Researcher: The surface this nanobody covers is a patch of helices and a short strand, rich in charged side chains, on a DUF5615 domain-containing protein from the Patescibacteria group.

The target sequence is: MIKFLADENIAFRVIETLREEKFNVLSIYEEKLSGLSDEKILRMAQRQKRIILTHDKDFGNLIHQPHQLHSGIILLRLKNQSPQNVINHLIPFLKKIKLDKIKNRLVVFQEGRIRII

The starting nanobody is: DVQLVESGGGLVQPGGSLRLSCAASGFTDNTGSMGWFRQAPGKEREFIGTITLRHGNTWYAVSEKGRFTISRDNSKNTLYLQMNSLRPEDTAVYYCARRDYSSDGGGFNYWGQGTLVTVSS

The predicted pose of the binder on its target:
Amino acid sequence: MIKFLADENIAFRVIETLREEKFNVLSIYEEKLSGLSDEKILRMAQRQKRIILTHDKDFGNLIHQPHQLHSGIILLRLKNQSPQNVINHLIPFLKKIKLDKIKNRLVVFQEGRIRII
Amino acid sequence: DVQLVESGGGLVQPGGSLRLSCAASGFTDNTGSMGWFRQAPGKEREFIGTITLRHGNTWYAVSEKGRFTISRDNSKNTLYLQMNSLRPEDTAVYYCARRDYSSDGGGFNYWGQGTLVTVSS
């Protein structure tokens, strides 16, 4: 089962649509964890084996630091960041992809391309 | 247009059970979710869990340890919170809330007035 940790800026429409598709999505906002640093969020997600779902490109910088472990990051860099557009790109991708292809990887969503690094 | 009215609060002994109800009116569609929150004296409001309106999918706060169950009566537009094995630290005002997806991705748009639950000998 794919598990996510959603950053506080991820719309609840996205979160709840993922939950209805049977993905396990923990919300930073619901758990009142918005005061945590990005490093603490990354460590918590790694310990819980959760892929971080975020609009914040600064998470990409953190994974390049020495000894930084993570369980994966999905970075949403769509021009149209509306919840419906995020859903339209993210759900079909997640239904087709195997966990092994995105686990511990950086996945970048842009219009017209999805990059797995 | 949406109105939420909680009921079922009261005094209960430790180890007891209580079922809270939330009567919802004014719905025009079945999008979004409803949730339960509580606020103990001197504390911040605490998330308990949600249920989506379209498919009935429940989600509970990490701190919730399986004593509380959220359910919904489809025919009466009523949200329930079943609380079992109650403890004094469950004493709080319990709130029903609803979010729709129309204007804000972050929070609940509608709130009830709350119902007091007191767990004491």
């Amino acid at each position: 089962m794919i598990k996510f940790l959603a950053d506080e800026n991820i719309a609840f429409r996205v979160i709840e649509t993922l939950r209805e598709e049977k993905f396990n999505v923990l919300s930073i906002y619901e758990e009142k964890l918005s005061g945590l640093s990005d490093e603490k969020i990354l460590r918590m997600a790694q310990r819980q084996k959760r892929i971080i779902l975020t609009h914040d490109k600064d998470f990409g910088n953190l994974i390049h630091q020495p000894h930084q472990l993570h369980s994966g990051i999905i970075l949403l860099r769509l021009k149209n960041q509306s919840p419906q557009n995020v859903i339209n790109h993210l759900i079909p991708f997640l239904k087709k992809i195997k966990l092994d292809k995105i686990k511990n990887r950086l996945v970048v969503f842009q219009e017209g391309r999805i990059r797995i690094i | 247009d949406v109105q939420l009215v909680e009921s079922g609060g009261g005094l209960v002994q430790p180890g007891g059970s209580l079922r809270l109800s939330c009567a919802a009116s004014g719905f025009t569609d079945n999008t979004g979710s409803m949730g339960w929150f509580r606020q103990a004296p001197g504390k911040e409001r605490e998330f308990i869990g949600t249920i989506t309106l379209r498919h009935g999918n429940t989600w509970y706060a990490v701190s919730e340890k399986g004593r509380f169950t959220i359910s919904r009566d489809n025919s009466k537009n009523t949200l329930y919170l079943q609380m079992n094995s109650l403890r004094p630290e469950d004493t709080a005002v319990y709130y029903c809330a609803r979010r729709d997806y129309s204007s804000d991705g972050g929070g609940f748009n509608y709130w009830g007035q709350g119902t007091l639950v007191t767990v004491s000998s």

How do they meet?

Modeller: The structures and all changes in binding are predictions, not measurements. One target helix presents Phe12, Arg13, Glu16, Arg19 and Glu20 to the nanobody's three binding loops, the CDRs. CDR2 also covers the target's strand from Asn24 to Leu26, while the nanobody's framework meets target Glu30, Glu31 and Lys32. Each variant is compared with the baseline, the best design up to that point.

Researcher: What does Ser33→Gly do in the binder's CDR1?

Modeller: Predicted affinity falls sharply. The serine hydrogen-bonds to target Glu16, and with glycine there is no reliable bound structure. Glycine removes the side chain and frees the backbone, so a looser loop may be responsible; the missing hydrogen bond need not be the cause.

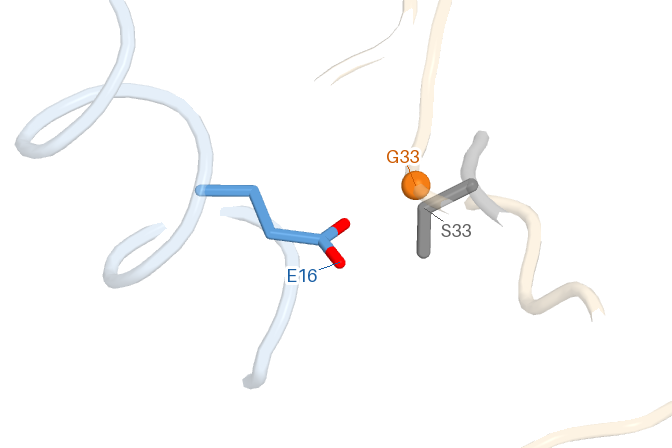
Ser33→Gly beside target Glu16, with the old side chain in gray, the new residue in orange and the target in blue. These views use one predicted model apiece and draw its polar contacts as dashes; the text follows the consensus of the predictions, so the two can differ.

Researcher: And Tyr101→Glu, in CDR3?

Modeller: It brings a large fall in predicted affinity. The tyrosine lies against target Phe12 and Arg13 and hydrogen-bonds to Glu16. The variant cannot be placed with confidence, but losing the ring and bringing a negative charge toward Glu16 are both plausible costs.

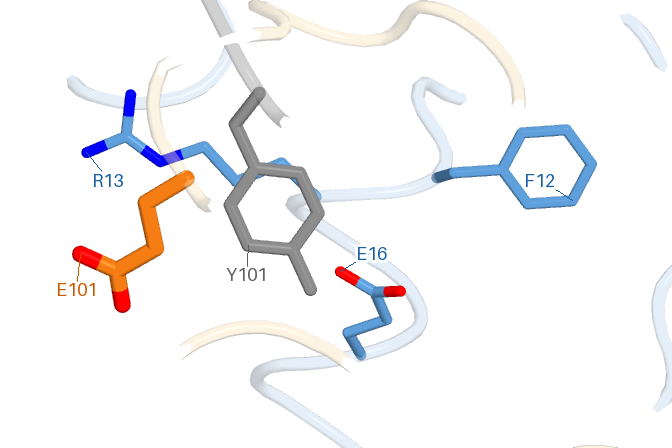
Tyr101→Glu with target Phe12, Arg13 and Glu16.

Researcher: How does Trp59→Asp fare in CDR2?

Modeller: Predicted affinity falls steeply. Tryptophan spreads across target Arg19, Asn24, Val25 and Leu26. Aspartate gives no dependable complex, probably because a short, charged side chain cannot cover that broad patch.

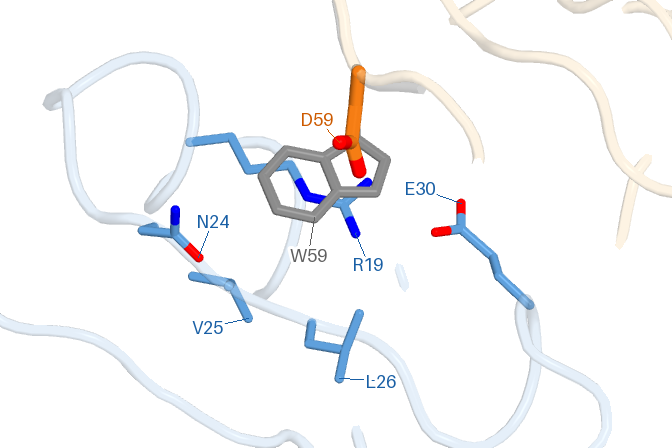
Trp59→Asp, overlaid on the baseline pose, with target Arg19, Asn24, Val25, Leu26 and Glu30.

Researcher: What about Arg99→Trp in CDR3?

Modeller: Predicted affinity falls far below the baseline. The arginine rests on target Phe12 and forms salt bridges with Glu16 and Glu30, despite the like charge of target Arg19 nearby. Tryptophan's contacts are uncertain, but a neutral ring cannot replace those charge pairs, which may explain the loss.

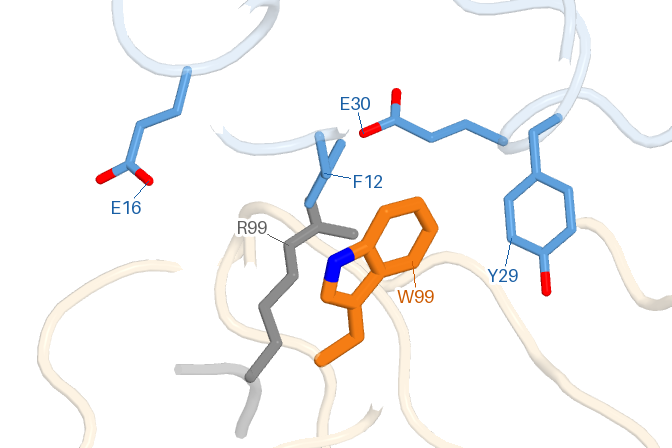
Arg99→Trp among target Phe12, Glu16, Tyr29 and Glu30.

Researcher: And Arg99→Tyr?

Modeller: Again predicted affinity falls heavily, and no clear binding arrangement emerges. Tyrosine can donate a hydrogen bond, but one hydroxyl seems a poor substitute for a charged group that reaches both target glutamates.

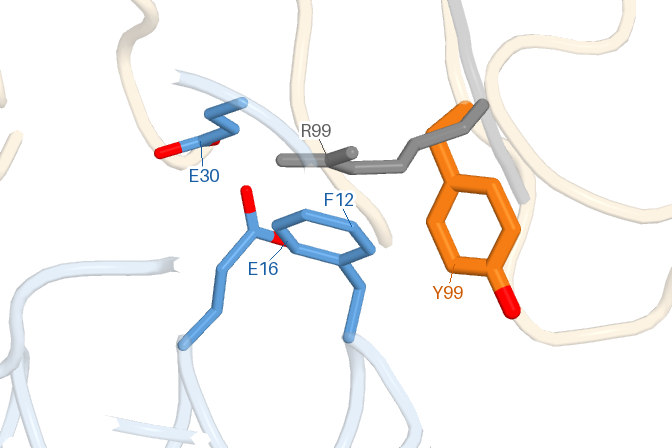
Arg99→Tyr, overlaid on the baseline pose, with target Phe12, Glu16 and Glu30.

Researcher: Back in CDR1, what comes of Ser33→Lys?

Modeller: A large fall in predicted affinity. In principle lysine could trade serine's hydrogen bond to target Glu16 for a salt bridge, but no trustworthy structure supports that. The long side chain may simply lack room, whatever its charge.

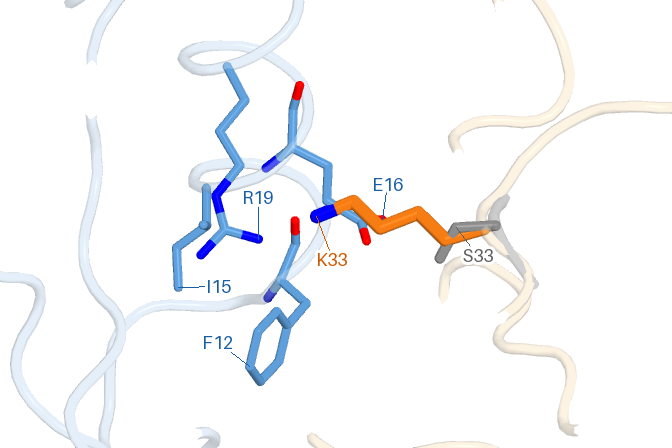
Ser33→Lys, overlaid on the baseline pose, with target Phe12, Ile15, Glu16 and Arg19.

Researcher: What happens with Tyr101→Thr in CDR3?

Modeller: Predicted affinity falls a long way, and the binder's placement becomes uncertain. Threonine keeps a hydroxyl but is probably too short to reach target Glu16 or cover Phe12 and Arg13. Together with the glutamate variant, this suggests that the ring's size and reach matter.

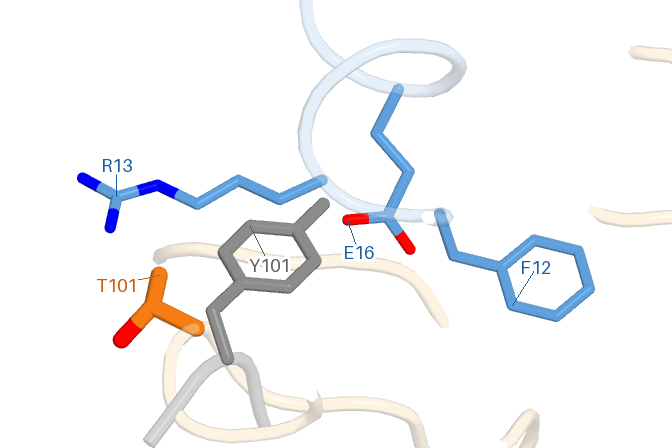
Tyr101→Thr with target Phe12, Arg13 and Glu16.

Researcher: How about Ser33→Leu in the binder?

Modeller: Predicted affinity falls sharply. Leucine puts a bulky nonpolar group where serine meets the carboxylate of target Glu16. Crowding that charged group is a likely penalty, though the modelled complex is too uncertain to show it.

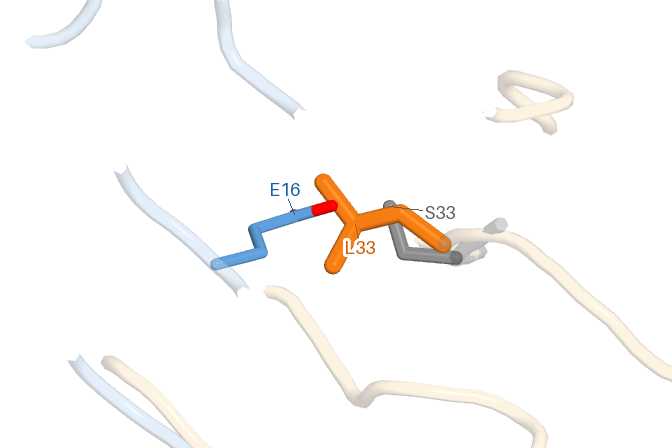
Ser33→Leu, overlaid on the baseline pose, beside target Glu16.

Researcher: What does Arg99→Lys do in CDR3?

Modeller: Predicted affinity falls steeply even with the charge preserved, and no reliable complex appears. Lysine ends in a single amino group, whereas arginine's flat guanidinium donates hydrogen bonds in several directions. That shape may be what lets it span target Glu16 and Glu30 while lying against Phe12.

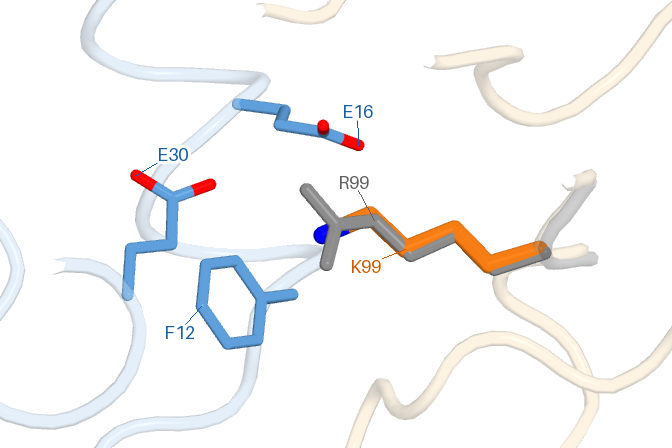
Arg99→Lys, overlaid on the baseline pose, with target Phe12, Glu16 and Glu30.

Researcher: And Thr50→Lys, in CDR2?

Modeller: The fall in predicted affinity is large. Threonine only grazes target Glu16, Arg19 and Glu30, and lysine's contacts cannot be assigned. A longer, positive side chain might crowd the interface or be repelled by Arg19. Light contact does not necessarily mean spare room.

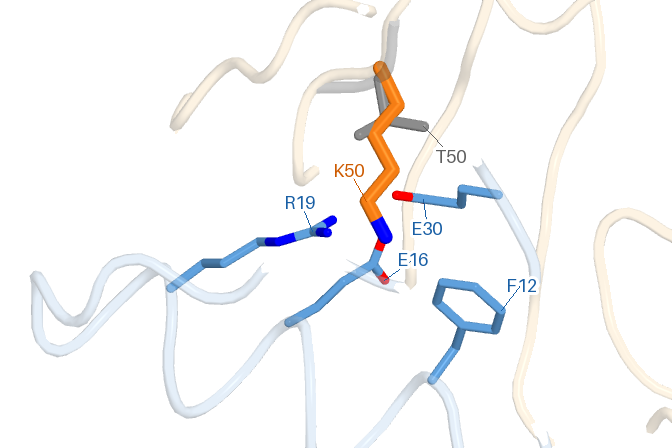
Thr50→Lys, overlaid on the baseline pose, with target Phe12, Glu16, Arg19 and Glu30.

Researcher: In the same loop, how does Trp59→Tyr fare?

Modeller: Predicted affinity falls heavily, leaving the binding geometry unresolved. Tyrosine is aromatic too, but its single ring presumably cannot match the way tryptophan's fused rings cover both target Arg19 and the strand.

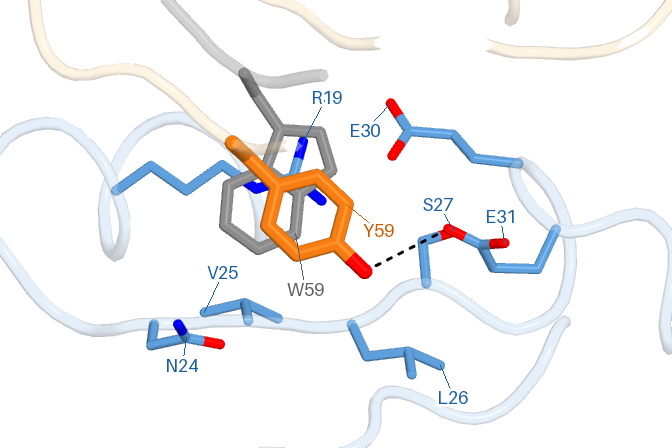
Trp59→Tyr with target residues including Arg19, Asn24, Val25 and Leu26.

Researcher: What about the binder's Ser33→Phe?

Modeller: Predicted affinity falls far below the baseline. No credible arrangement replaces the one in which serine bonds to target Glu16. As with lysine and leucine, excess bulk is the simplest reading.

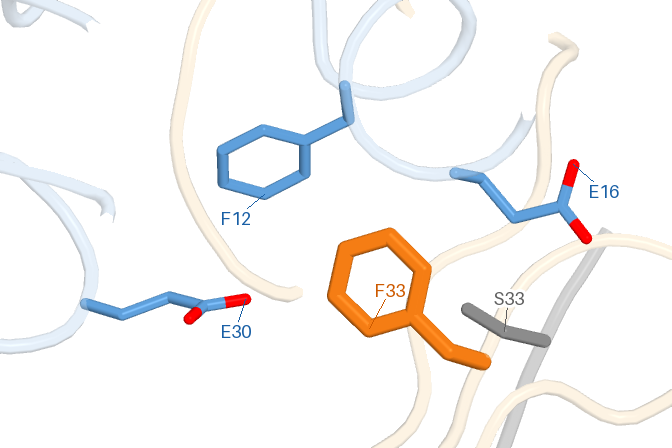
Ser33→Phe with target Phe12, Glu16 and Glu30.

Researcher: And Arg99→Pro in CDR3?

Modeller: There is a steep fall in predicted affinity, with no well-defined complex. Proline cannot form the salt bridges to target Glu16 and Glu30, and its constrained backbone may also reshape the loop.

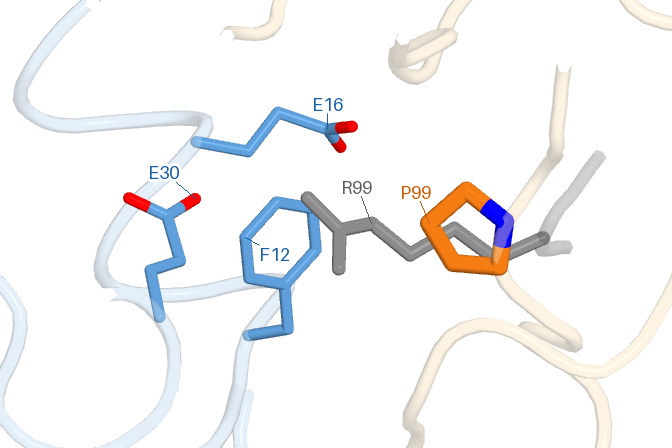
Arg99→Pro with target Phe12, Glu16 and Glu30.

Researcher: What does Ser33→Thr give in CDR1?

Modeller: Predicted affinity falls sharply, so the starting design is still the baseline. Threonine retains a hydroxyl that could bond to target Glu16, yet the binder finds no convincing position. Even one extra methyl group, branching close to the backbone, appears to be too much here.

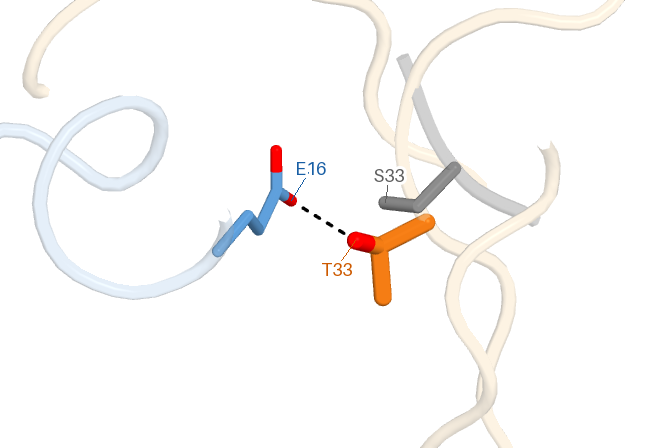
Ser33→Thr beside target Glu16.

Researcher: How about Asn57→Thr in CDR2?

Modeller: Predicted affinity rises, and this variant becomes the baseline. Asparagine sits against target Glu20; threonine keeps that contact and also meets Arg19. Its methyl group may suit the nonpolar stretch of the arginine side chain, since even charged residues offer carbon surfaces for packing.

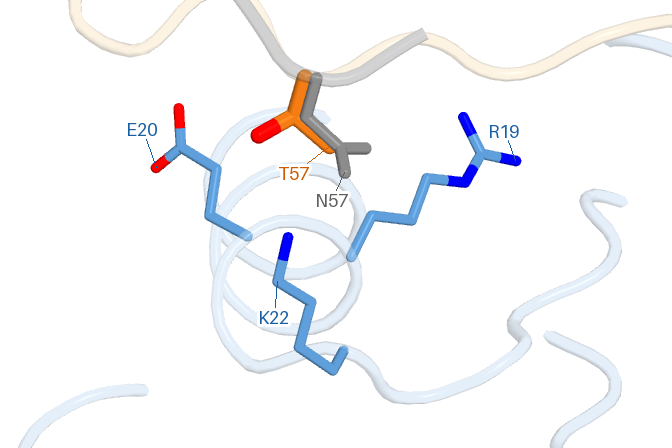
Asn57→Thr with target Arg19, Glu20 and Lys22.

Researcher: With Thr57 in place, what does Ser33→Ala do in CDR1?

Modeller: Predicted affinity is essentially unchanged, and the baseline keeps serine. Alanine loses the hydrogen bond to target Glu16 and only brushes that residue, so the bond appears dispensable, at least alongside Thr57. Size fits the whole series better: serine and alanine are accommodated, larger residues probably crowd the site, and glycine may be too flexible or leave a gap.

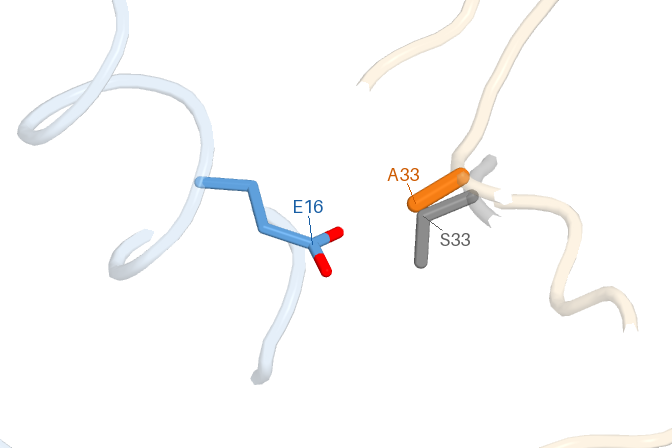
Ser33→Ala beside target Glu16.

Researcher: What happens with Gly105→Lys in CDR3?

Modeller: It raises predicted affinity and is carried forward with Thr57. Glycine makes only glancing contact with target Glu8 and Phe12, whereas the lysine's backbone hydrogen-bonds to the backbone of Phe12. Framework contacts shift too: binder Phe37 and Phe47 settle against target Leu33, Phe47 adds a hydrogen bond to it through their backbones, and binder Arg45 loses its backbone hydrogen bond to target Lys32. The lysine shows no salt bridge, so the benefit may come from the loop's shape or the binder's seating more than from charge.

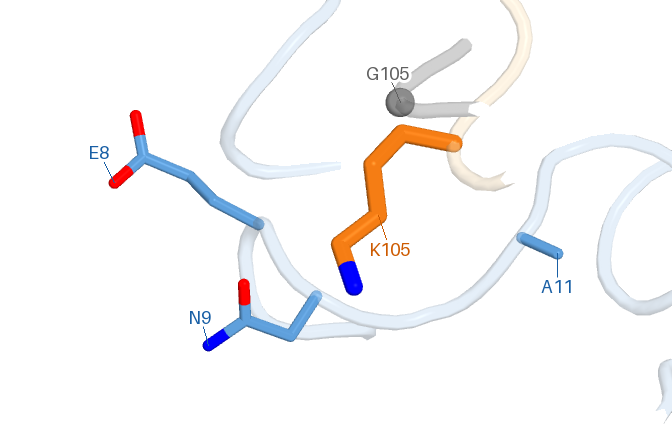
Gly105→Lys with target Glu8, Asn9 and Ala11.

Researcher: And His55→Asn, in CDR2?

Modeller: Predicted affinity rises, and the mutation joins the baseline. Both side chains lie against target Glu20, so the local contact does not explain the gain. Next door, binder Arg54 gains a salt bridge to Glu20, perhaps because the smaller asparagine leaves it room. In the framework, Glu44 forms a salt bridge and Arg45 a backbone hydrogen bond with target Lys32, as in the starting design, while the contacts of Phe37 and Phe47 with target Leu33 disappear.

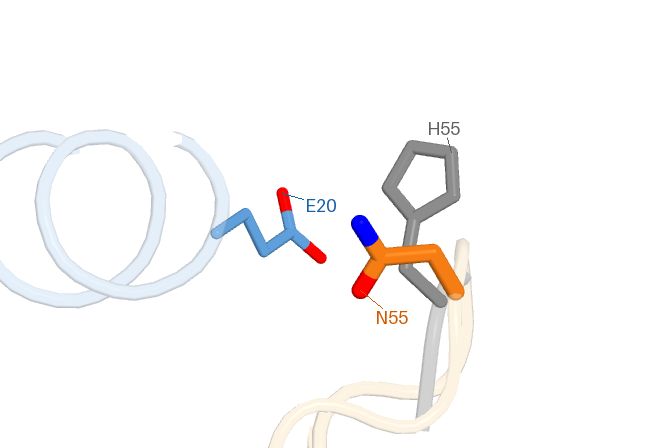
His55→Asn beside target Glu20.

Researcher: Which design comes out best overall?

Modeller: The one carrying His55→Asn/Asn57→Thr/Gly105→Lys. Its predicted affinity is far above that of the start, and its interface is modelled with confidence.

Its sequence is: DVQLVESGGGLVQPGGSLRLSCAASGFTDNTGSMGWFRQAPGKEREFIGTITLRNGTTWYAVSEKGRFTISRDNSKNTLYLQMNSLRPEDTAVYYCARRDYSSDKGGFNYWGQGTLVTVSS

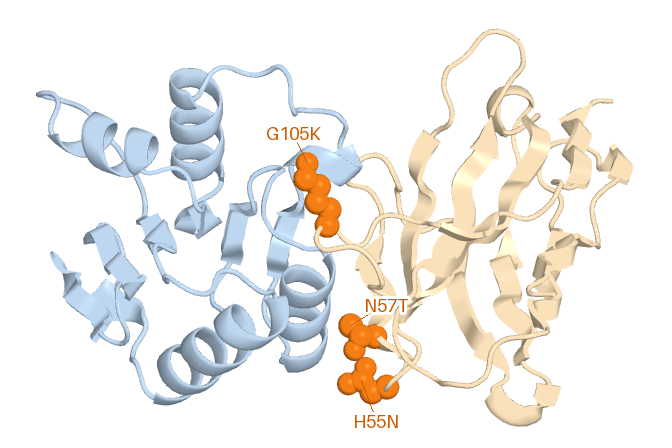
The whole final complex, with the target in pale blue, the binder in pale orange and the side chains from His55→Asn/Asn57→Thr/Gly105→Lys as orange spheres.

Researcher: So what does this target want from a binder?

Modeller: The predictions favor three large anchors on the binder. Arg99 pairs with target Glu16 and Glu30, Tyr101 covers target Phe12 and Arg13 while bonding to Glu16, and Trp59 spans target Arg19 and the strand. Every replacement tried at these positions sharply lowers predicted affinity, even lysine for arginine and tyrosine for tryptophan.

Around the anchors, they favor compact polar residues in CDR2, with Thr57 against target Arg19 and Glu20 and Asn55 beside Glu20, where binder Thr52 and Arg54 also make contact. At binder position 105 they prefer lysine to glycine, apparently for a backbone contact with target Phe12. The framework completes the modelled interface along target Glu30 to Lys32, though no variant tests it directly.

Near target Glu16, the predictions favor keeping serine or alanine at binder position 33 and threonine at 50. The choices to avoid are glycine or anything larger than serine at 33, and lysine at 50, however inviting the target's nearby negative charges look.